The binder covers a patch where a short helix, two strand segments and the loops between them meet: a few exposed leucines and valines, a stretch of open backbone, and charged residues around the rim. The target is the acyl-ACP thioesterase N-terminal hotdog domain-containing protein from Flavobacteriia. Everything said here about structure or binding comes out of a prediction model; none of it was measured at the bench.

Target sequence: MSSAHYQMKVDVVLEHIDGLGHVNNVQYLFWVQEVAKAHWDALTASIEDAEGIWVVRNHFIEYKRPALLGNRLRIETVVKTVRGPLSERFVSIKNDVTDKLLVQCTTSWCYLELKNRRPMAVPETIQKLLLAD

The starting binder was an 89-residue minibinder that laid two helices across this patch.

Starting binder sequence: MSNEEKIKKQIKRILLLFKFLIQFIISLLQRIINFLKSGDGSEEAVKEFKDDVKESIEAIKNVIKQIARAIKKLLKLLGGEDVDDDDEQ

The two are predicted to dock like this:
Amino acid sequence: MSSAHYQMKVDVVLEHIDGLGHVNNVQYLFWVQEVAKAHWDALTASIEDAEGIWVVRNHFIEYKRPALLGNRLRIETVVKTVRGPLSERFVSIKNDVTDKLLVQCTTSWCYLELKNRRPMAVPETIQKLLLAD
Amino acid sequence: MSNEEKIKKQIKRILLLFKFLIQFIISLLQRIINFLKSGDGSEEAVKEFKDDVKESIEAIKNVIKQIARAIKKLLKLLGGEDVDDDDEQ
């Protein structure tokens, strides 16, 4: 298990279900951001002074199969690339029982310097953590 | 929100959970009947059927757990307890 890969599991409950009986499409983006935050928190738990914050530039999300009430979801993520201040993160959301892919998302993140909120290159120490196999 | 409003909300939640449970059971039975009627014994068809059944059973189990938690919360509300407990997600 490398630090580059992270996963979390979620049970689908009524609060996730919209009026059509499916998980609300916006809910998946919430989970995409949650797993990214959880991964970042895990990677930086031992780093005292991360000098920046991540903001989203864009998401490209594909809804392949709906998730339904009572499904157990496995949400997996990995950072694919880091270039200057930009990183590209992949997230997949699968049915944990059948391993079928439900949703996938690629997110472009921009690293900002904490004090001035301007883009800054991701430090090499952080790049190594994000991309480690 | 008043305790009475919390109780009404919880009752509606429990009723909706039962509605979904019944629908899932009916869907599982219909899936089984449709597979048997198909007569398709191919490796692909059997695998897809087994996956569908497994998924349905696990979802049914999880909905039953959600019902149990919702009933427990209702009983606490009826006993006059404050139920801003941990989330049930």
């Amino acid at each position: 298990m490398s630090s580059a890969h992270y996963q979390m599991k979620v049970d689908v409950v009524l609060e996730h279900i919209d009026g059509l009986g499916h998980v609300n499409n916006v809910q998946y983006l919430f989970w995409v951001q949650e797993v990214a935050k959880a991964h970042w928190d895990a990677l930086t738990a031992s780093i005292e002074d991360a000098e920046g914050i991540w903001v989203v530039r864009n998401h490209f999300i594909e809804y392949k199969r709906p998730a339904l009430l009572g499904n157990r979801l496995r949400i997996e993520t990995v950072v694919k690339t880091v270039r200057g201040p930009l990183s590209e993160r992949f997230v997949s959301i699968k049915n944990d029982v059948t391993d079928k892919l439900l949703v996938q998302c690629t997110t472009s993140w921009c690293y900002l310097e904490l004090k001035n909120r301007r883009p800054m290159a991701v430090p090499e120490t952080i790049q190594k953590l994000l991309l480690a196999d | 929100m008043s305790n009475e409003e919390k109780i009404k909300k919880q009752i509606k939640r429990i009723l909706l959970l039962f509605k979904f449970l019944i629908q899932f059971i009916i869907s599982l039975l219909q899936r089984i009947i449709n597979f048997l009627k198909s007569g398709d014994g191919s490796e692909e068809a059997v695998k897809e059927f087994k996956d569908d059944v497994k998924e349905s059973i696990e979802a049914i189990k999880n909905v039953i757990k959600q019902i149990a938690r919702a009933i427990k919360k209702l009983l606490k509300l009826l006993g006059g307890e404050d139920v801003d407990d941990d989330d049930e997600q």

Helix 1 of the binder ran over target residues L14 and L69. Helix 2 followed the target from G70 to the strand and loop at N95–K100.

The first mutant was L16F/E55D/Q89L. In the starting design, L16 packed on target L14, E55 hydrogen-bonded to N95 and also touched T98, and Q89 only grazed V13. The triple replacement was predicted to impair binding. The model could not place the new side chains reliably, so the contacts don't say which of the three was at fault.

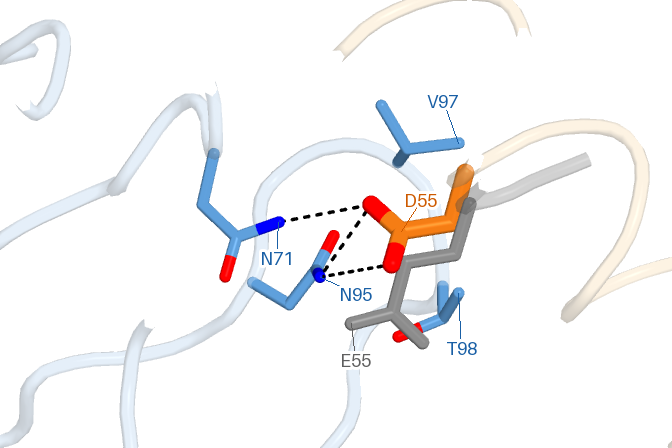
Close-up of E55D near target residues N71, N95, V97 and T98, with the old side chain in gray, the new one in orange and the target in blue. Throughout, dashed lines are the polar contacts of just the one model drawn; some don't hold up in repeat predictions, and the text doesn't count them.

Next came D51Q/E55L, again on the starting design. D51 packed on T98, and E55 made the N95 hydrogen bond just described. Predicted binding was severely impaired, and neither new side chain had a trustworthy position. Leucine cannot make the side-chain hydrogen bond that E55 made, which may have contributed, but D51Q changed at the same time.

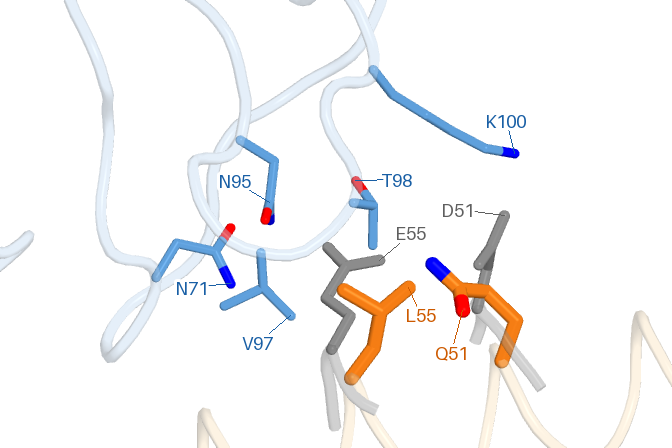
Close-up of E55L and D51Q near target residues N71, N95, V97, T98 and K100.

A59Q was a single replacement in the middle of helix 2, where the alanine sat against G70. The modelled interface improved, and A59Q was carried forward as the best design so far. Q59 still packed on G70 and now also hydrogen-bonded to the backbone of L69. That new bond is the likely source of the gain, which came even though binder D52 lost its salt bridge with K100.

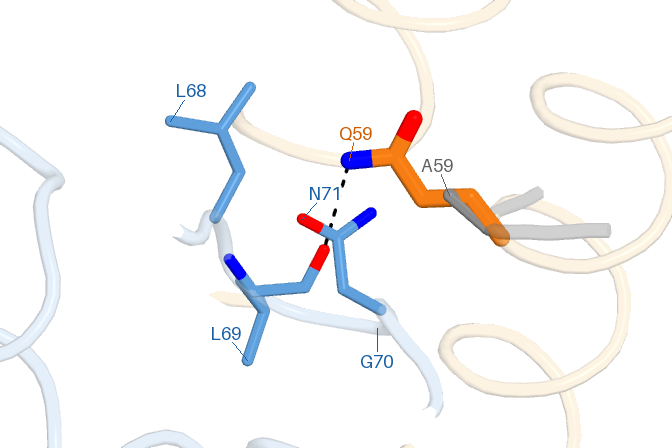
Close-up of A59Q near target residues L68, L69, G70 and N71.

On that background, the mutant L17Q/E58K/N62S changed three contact residues. L17 packed on L14, E58 lay along V97, and N62 packed on G70 and hydrogen-bonded to its backbone. The modelled interface deteriorated badly, with no dependable placement for any of the three. A polar glutamine against L14 is one plausible cost, though the replacements cannot be separated.

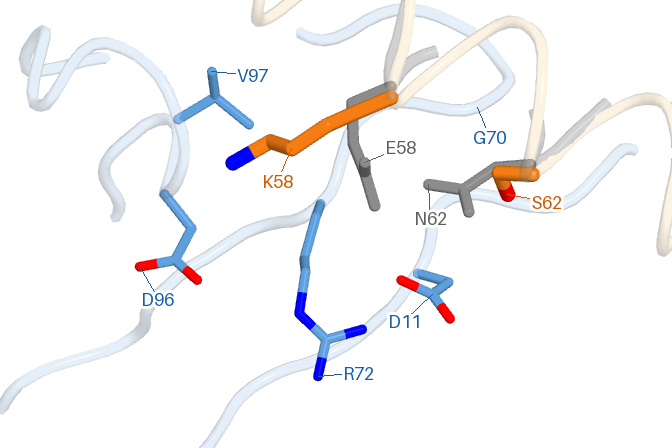
Close-up of N62S and E58K, laid onto the earlier design's pose, near target residues D11, G70, R72, D96 and V97.

The mutant R13I/L16F/N62S revisited two of these positions. R13 packed on L14 and formed a salt bridge with E15; L16 and N62 had the contacts already described. This mutant was also predicted to impair binding. I13 kept the packing but, having no charge, lost the salt bridge. F16 hardly met L14, and S62 touched G70 without the hydrogen bond. Together these losses fit the result.

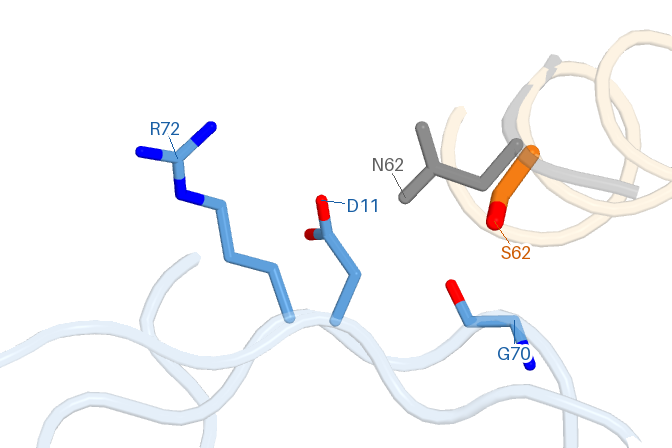
Close-up of N62S near target residues D11, G70 and R72.

V63Q stood alone. V63 faced L69 from helix 2, a contact between two hydrophobic side chains. Predicted binding was severely impaired, and the glutamine could not be placed with confidence. With only one residue changed, the loss belongs to this position, and the probable reason is a polar side chain in a hydrophobic spot.

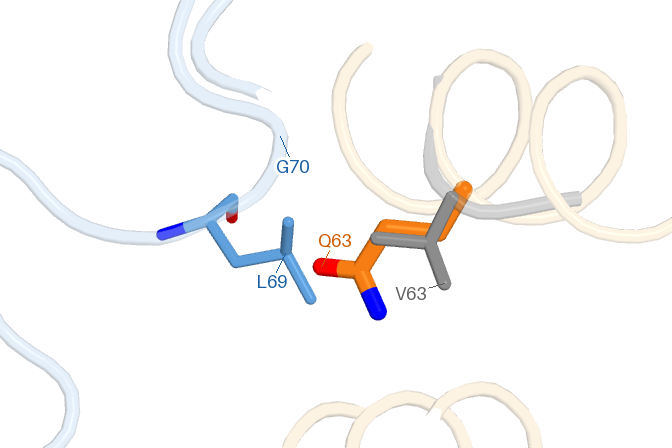
Close-up of V63Q, laid onto the earlier design's pose, near target residues L69 and G70.

R13H/F20L/E55A combined three positions. R13 bridged to E15, F20 spanned L14, G21 and L69, and E55 bonded to N95. The modelled interface deteriorated sharply. H13 kept only its packing on L14, L20 reached only L69, and A55 lost the hydrogen bond and rested on V97. A regained D52–K100 salt bridge did not make up for this. The smaller, less polar replacements simply held on to less of the target.

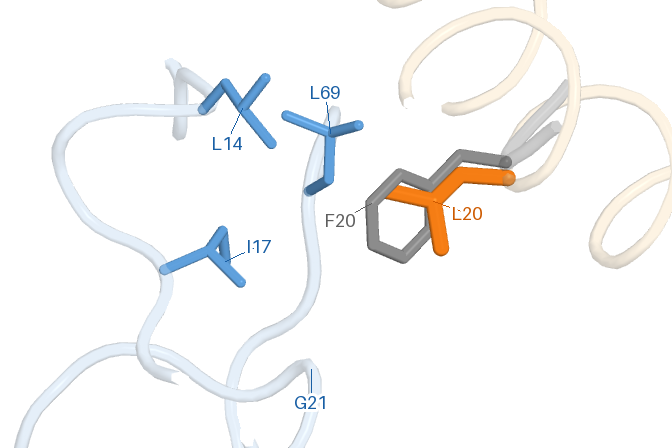
Close-up of F20L near target residues L14, I17, G21 and L69.

R13F/F24Y paired the salt-bridging arginine with F24, which packed on L69. Predicted binding again fell heavily, and neither aromatic ring settled into a reliable position. Phenylalanine cannot pair with E15, which may be part of the cost; the share due to F24Y is unknown.

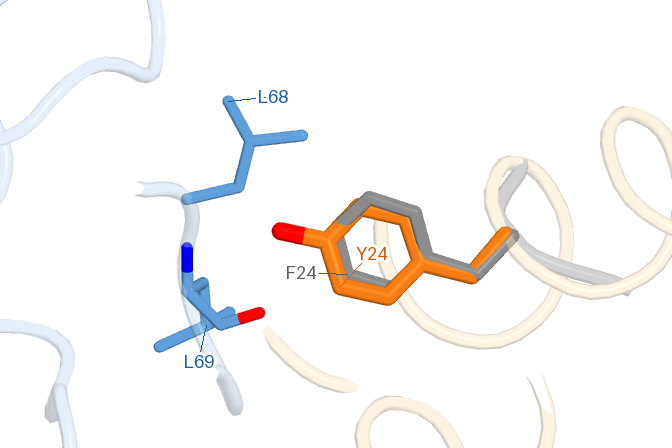
Close-up of F24Y, laid onto the earlier design's pose, near target residues L68 and L69.

L16Q/F24L/K54R touched both helices. L16 packed on L14, F24 on L69, and K54 on V97. This mutant, too, was predicted to impair binding severely. Q16 stayed on L14, and R54 even added a hydrogen bond to the backbone of V97. L24, however, had no lasting contact with the target, and F20 moved off G21. The lost packing around F24 is the likeliest explanation, though not an isolated one.

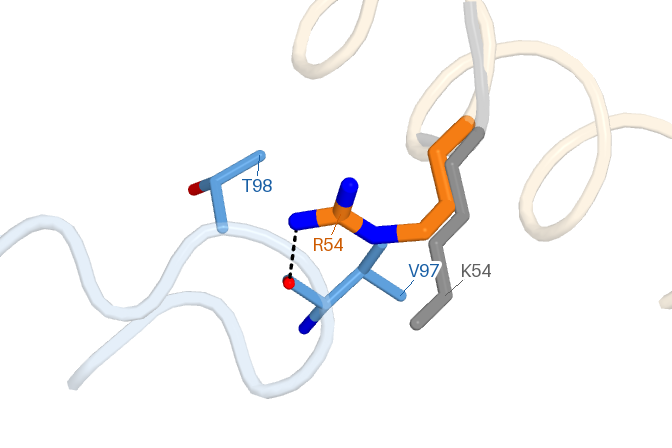
Close-up of K54R near target residues V97 and T98.

Q59N shortened the glutamine that bonded to the backbone of L69 and packed on G70. The modelled interface deteriorated. N59 bonded instead to N71, through both its backbone and its side chain, and the D52–K100 salt bridge returned. By contacts alone this looks no poorer, so the list does not really explain the loss. The missing bond to L69 is the one obvious candidate.

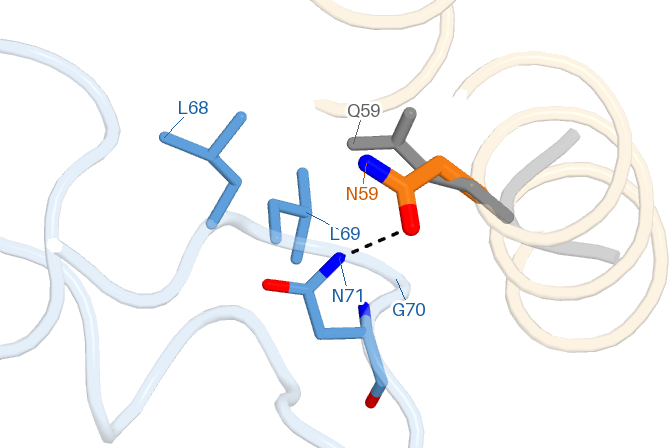
Close-up of Q59N near target residues L68, L69, G70 and N71.

F20Y/E58V altered one residue on each helix. F20 lay against L14, G21 and L69, while E58 lay along V97. The pair was predicted to improve binding, and both replacements were carried forward in the best design so far. Y20 kept L14 and L69 but gave up G21; V58 packed on V97 and also on R72. A hydrophobic side chain suits V97 better than a charged one, which may account for the gain, but the two changes were never separated.

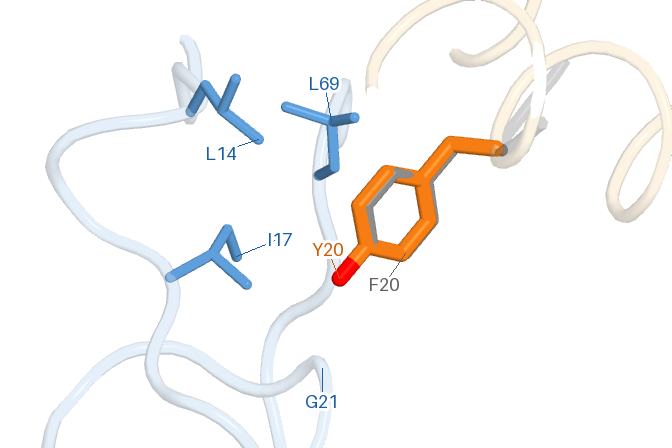
Close-up of F20Y near target residues L14, I17, G21 and L69.

G41R lay in the loop between the helices, where the glycine had no lasting contact with the target. The modelled interface was essentially unchanged. R41 made no contact either, which fits a position facing away from the target.

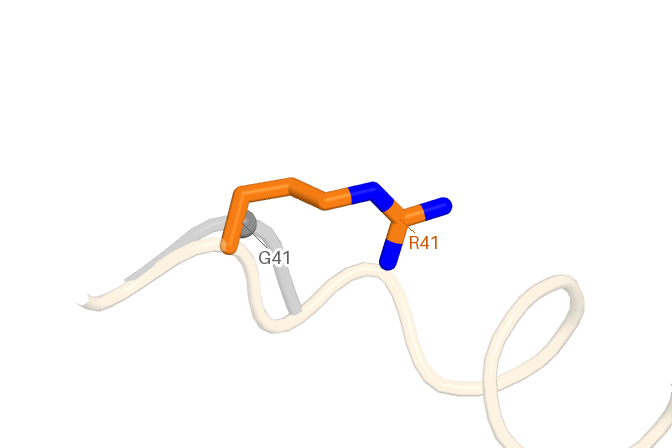
Close-up of G41R, with no target residue close enough to be drawn.

R13K/Y20W replaced the arginine that packed on L14 and bridged to E15, and the tyrosine that lay on L14 and L69. Predicted binding was impaired. K13 preserved both of R13's contacts, but W20 kept only L69. Nearby, F24 came away from L69 and N62 lost its bond to the G70 backbone, while E55 gained a bond to N71. The bulkier tryptophan may have disturbed the packing, since lysine kept its contacts.

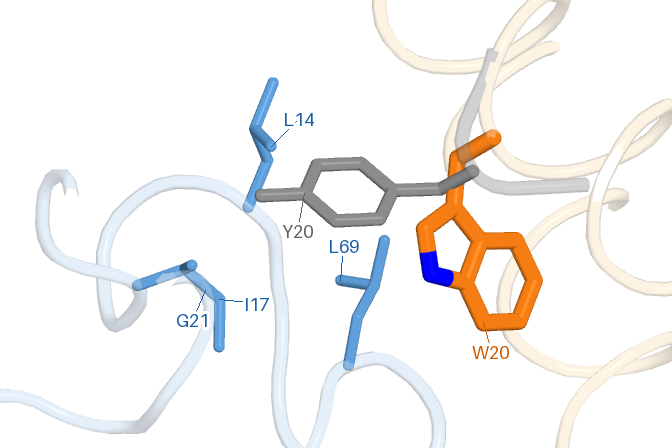
Close-up of Y20W near target residues L14, I17, G21 and L69.

K54P/Q89R paired a helix 2 residue packing on V97 with a tail residue that had no steady contact. Predicted binding held level. P54 only skimmed V97, whereas R89 packed on F30 and hydrogen-bonded through its own backbone to W31. These new tail contacts may have offset the loss at position 54, but the pair doesn't show that.

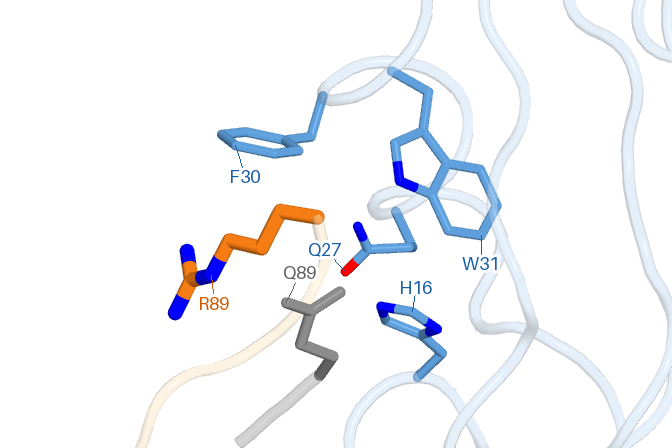
Close-up of Q89R, with the old binder laid onto the new pose, near target residues H16, Q27, F30 and W31.

L16Y/F24H/D51S affected the packing on L14, the packing on L69 and a marginal contact with T98. The modelled interface deteriorated badly. Y16 still packed on L14, and S51 remained marginal. H24 exchanged its packing for a hydrogen bond to the L69 backbone. Losing hydrophobic contact there is a reasonable suspect, with the usual caution about combined changes.

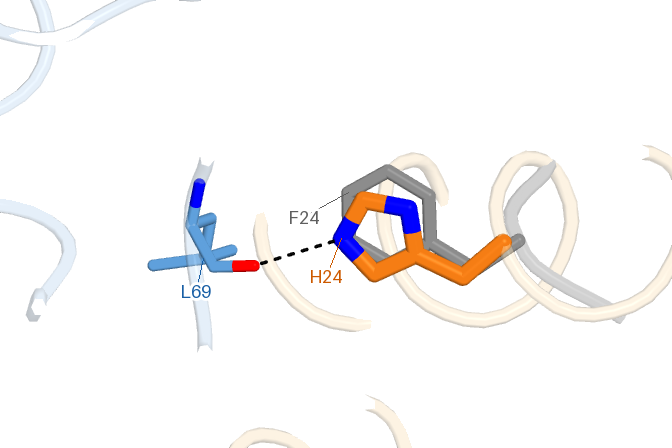
Close-up of F24H near target residue L69.

V83I exchanged one hydrophobic side chain for a slightly larger one, in a loop with no steady contact with the target. Predicted binding barely moved. I83 remained clear of the target, and E55's new bond to N71 brought no visible benefit.

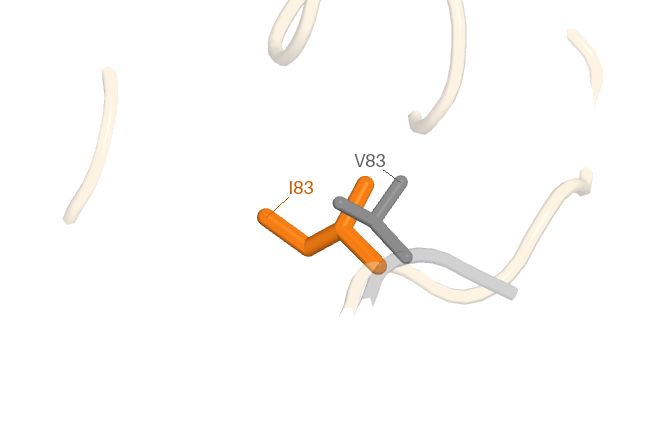
Close-up of V83I, with no target residue close enough to be drawn.

L16Q/E55D/Q89R brought together the L14-packing leucine, the N95-bonding glutamate and the tail glutamine, which touched nothing steadily. The mutant was predicted to improve binding, and all three replacements were kept. Q16 still packed on L14. D55 kept its bond to N95 and its packing on V97 and T98, while R89 made no steady contact. No contact was gained, so the source of the improvement remains open.

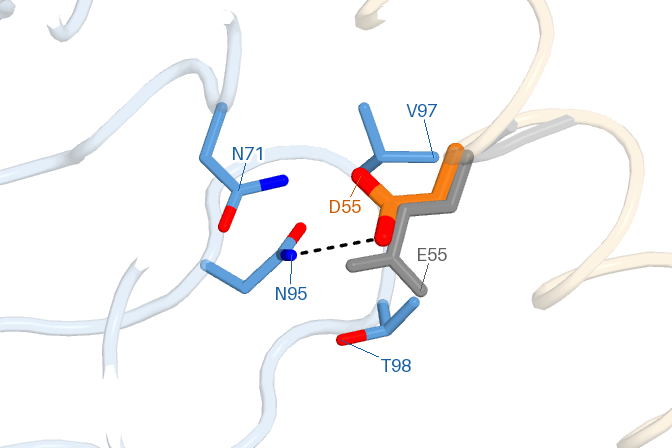
Close-up of E55D near target residues N71, N95, V97 and T98.

That mutant was the overall best, predicted to bind far better than the starting design. It carried L16Q, F20Y, E55D, E58V, A59Q and Q89R.

Final binder sequence: MSNEEKIKKQIKRILQLFKYLIQFIISLLQRIINFLKSGDGSEEAVKEFKDDVKDSIVQIKNVIKQIARAIKKLLKLLGGEDVDDDDER

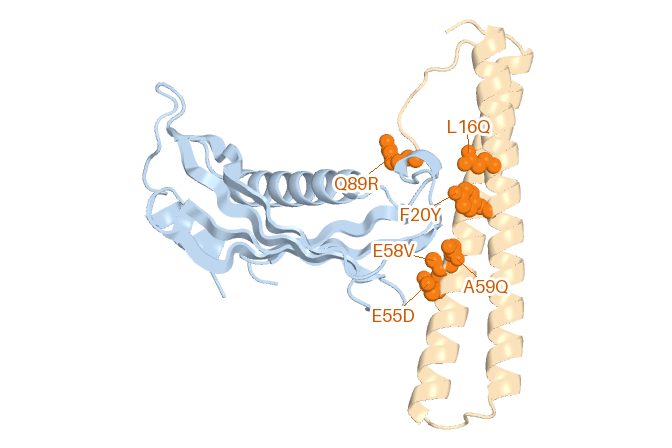
The whole final complex, with the target in pale blue, the binder in pale orange and the side chains that differ from the start as orange spheres.

Taken together, the predictions favor a binder that meets L14 and L69 with a well-packed helix 1 and lines helix 2 with hydrophobic and hydrogen-bonding residues in the right places. The firmest lessons come from single replacements. Position 63 needs a hydrophobic side chain against L69, and position 59 favors glutamine over both alanine and asparagine.

The rest carry more doubt, because changes came in groups. Position 13 seems to want a positive charge for E15, and position 20 a phenylalanine or tyrosine. F24 is best left alone: tyrosine, leucine and histidine all appeared in mutants that fared far worse. Position 16 accepts glutamine in the right company, while phenylalanine and tyrosine appeared only in weaker mutants. Position 55 favors an acid that can bond to N95, position 58 valine beside V97, and position 62 asparagine for the G70 backbone.

What to avoid, then, is polarity against L69, loss of the charge facing E15, and effort spent on positions 41 and 83, which never reach the target. One blemish remains in the final model: binder E88 sits close to target E15, and the two carry like charges.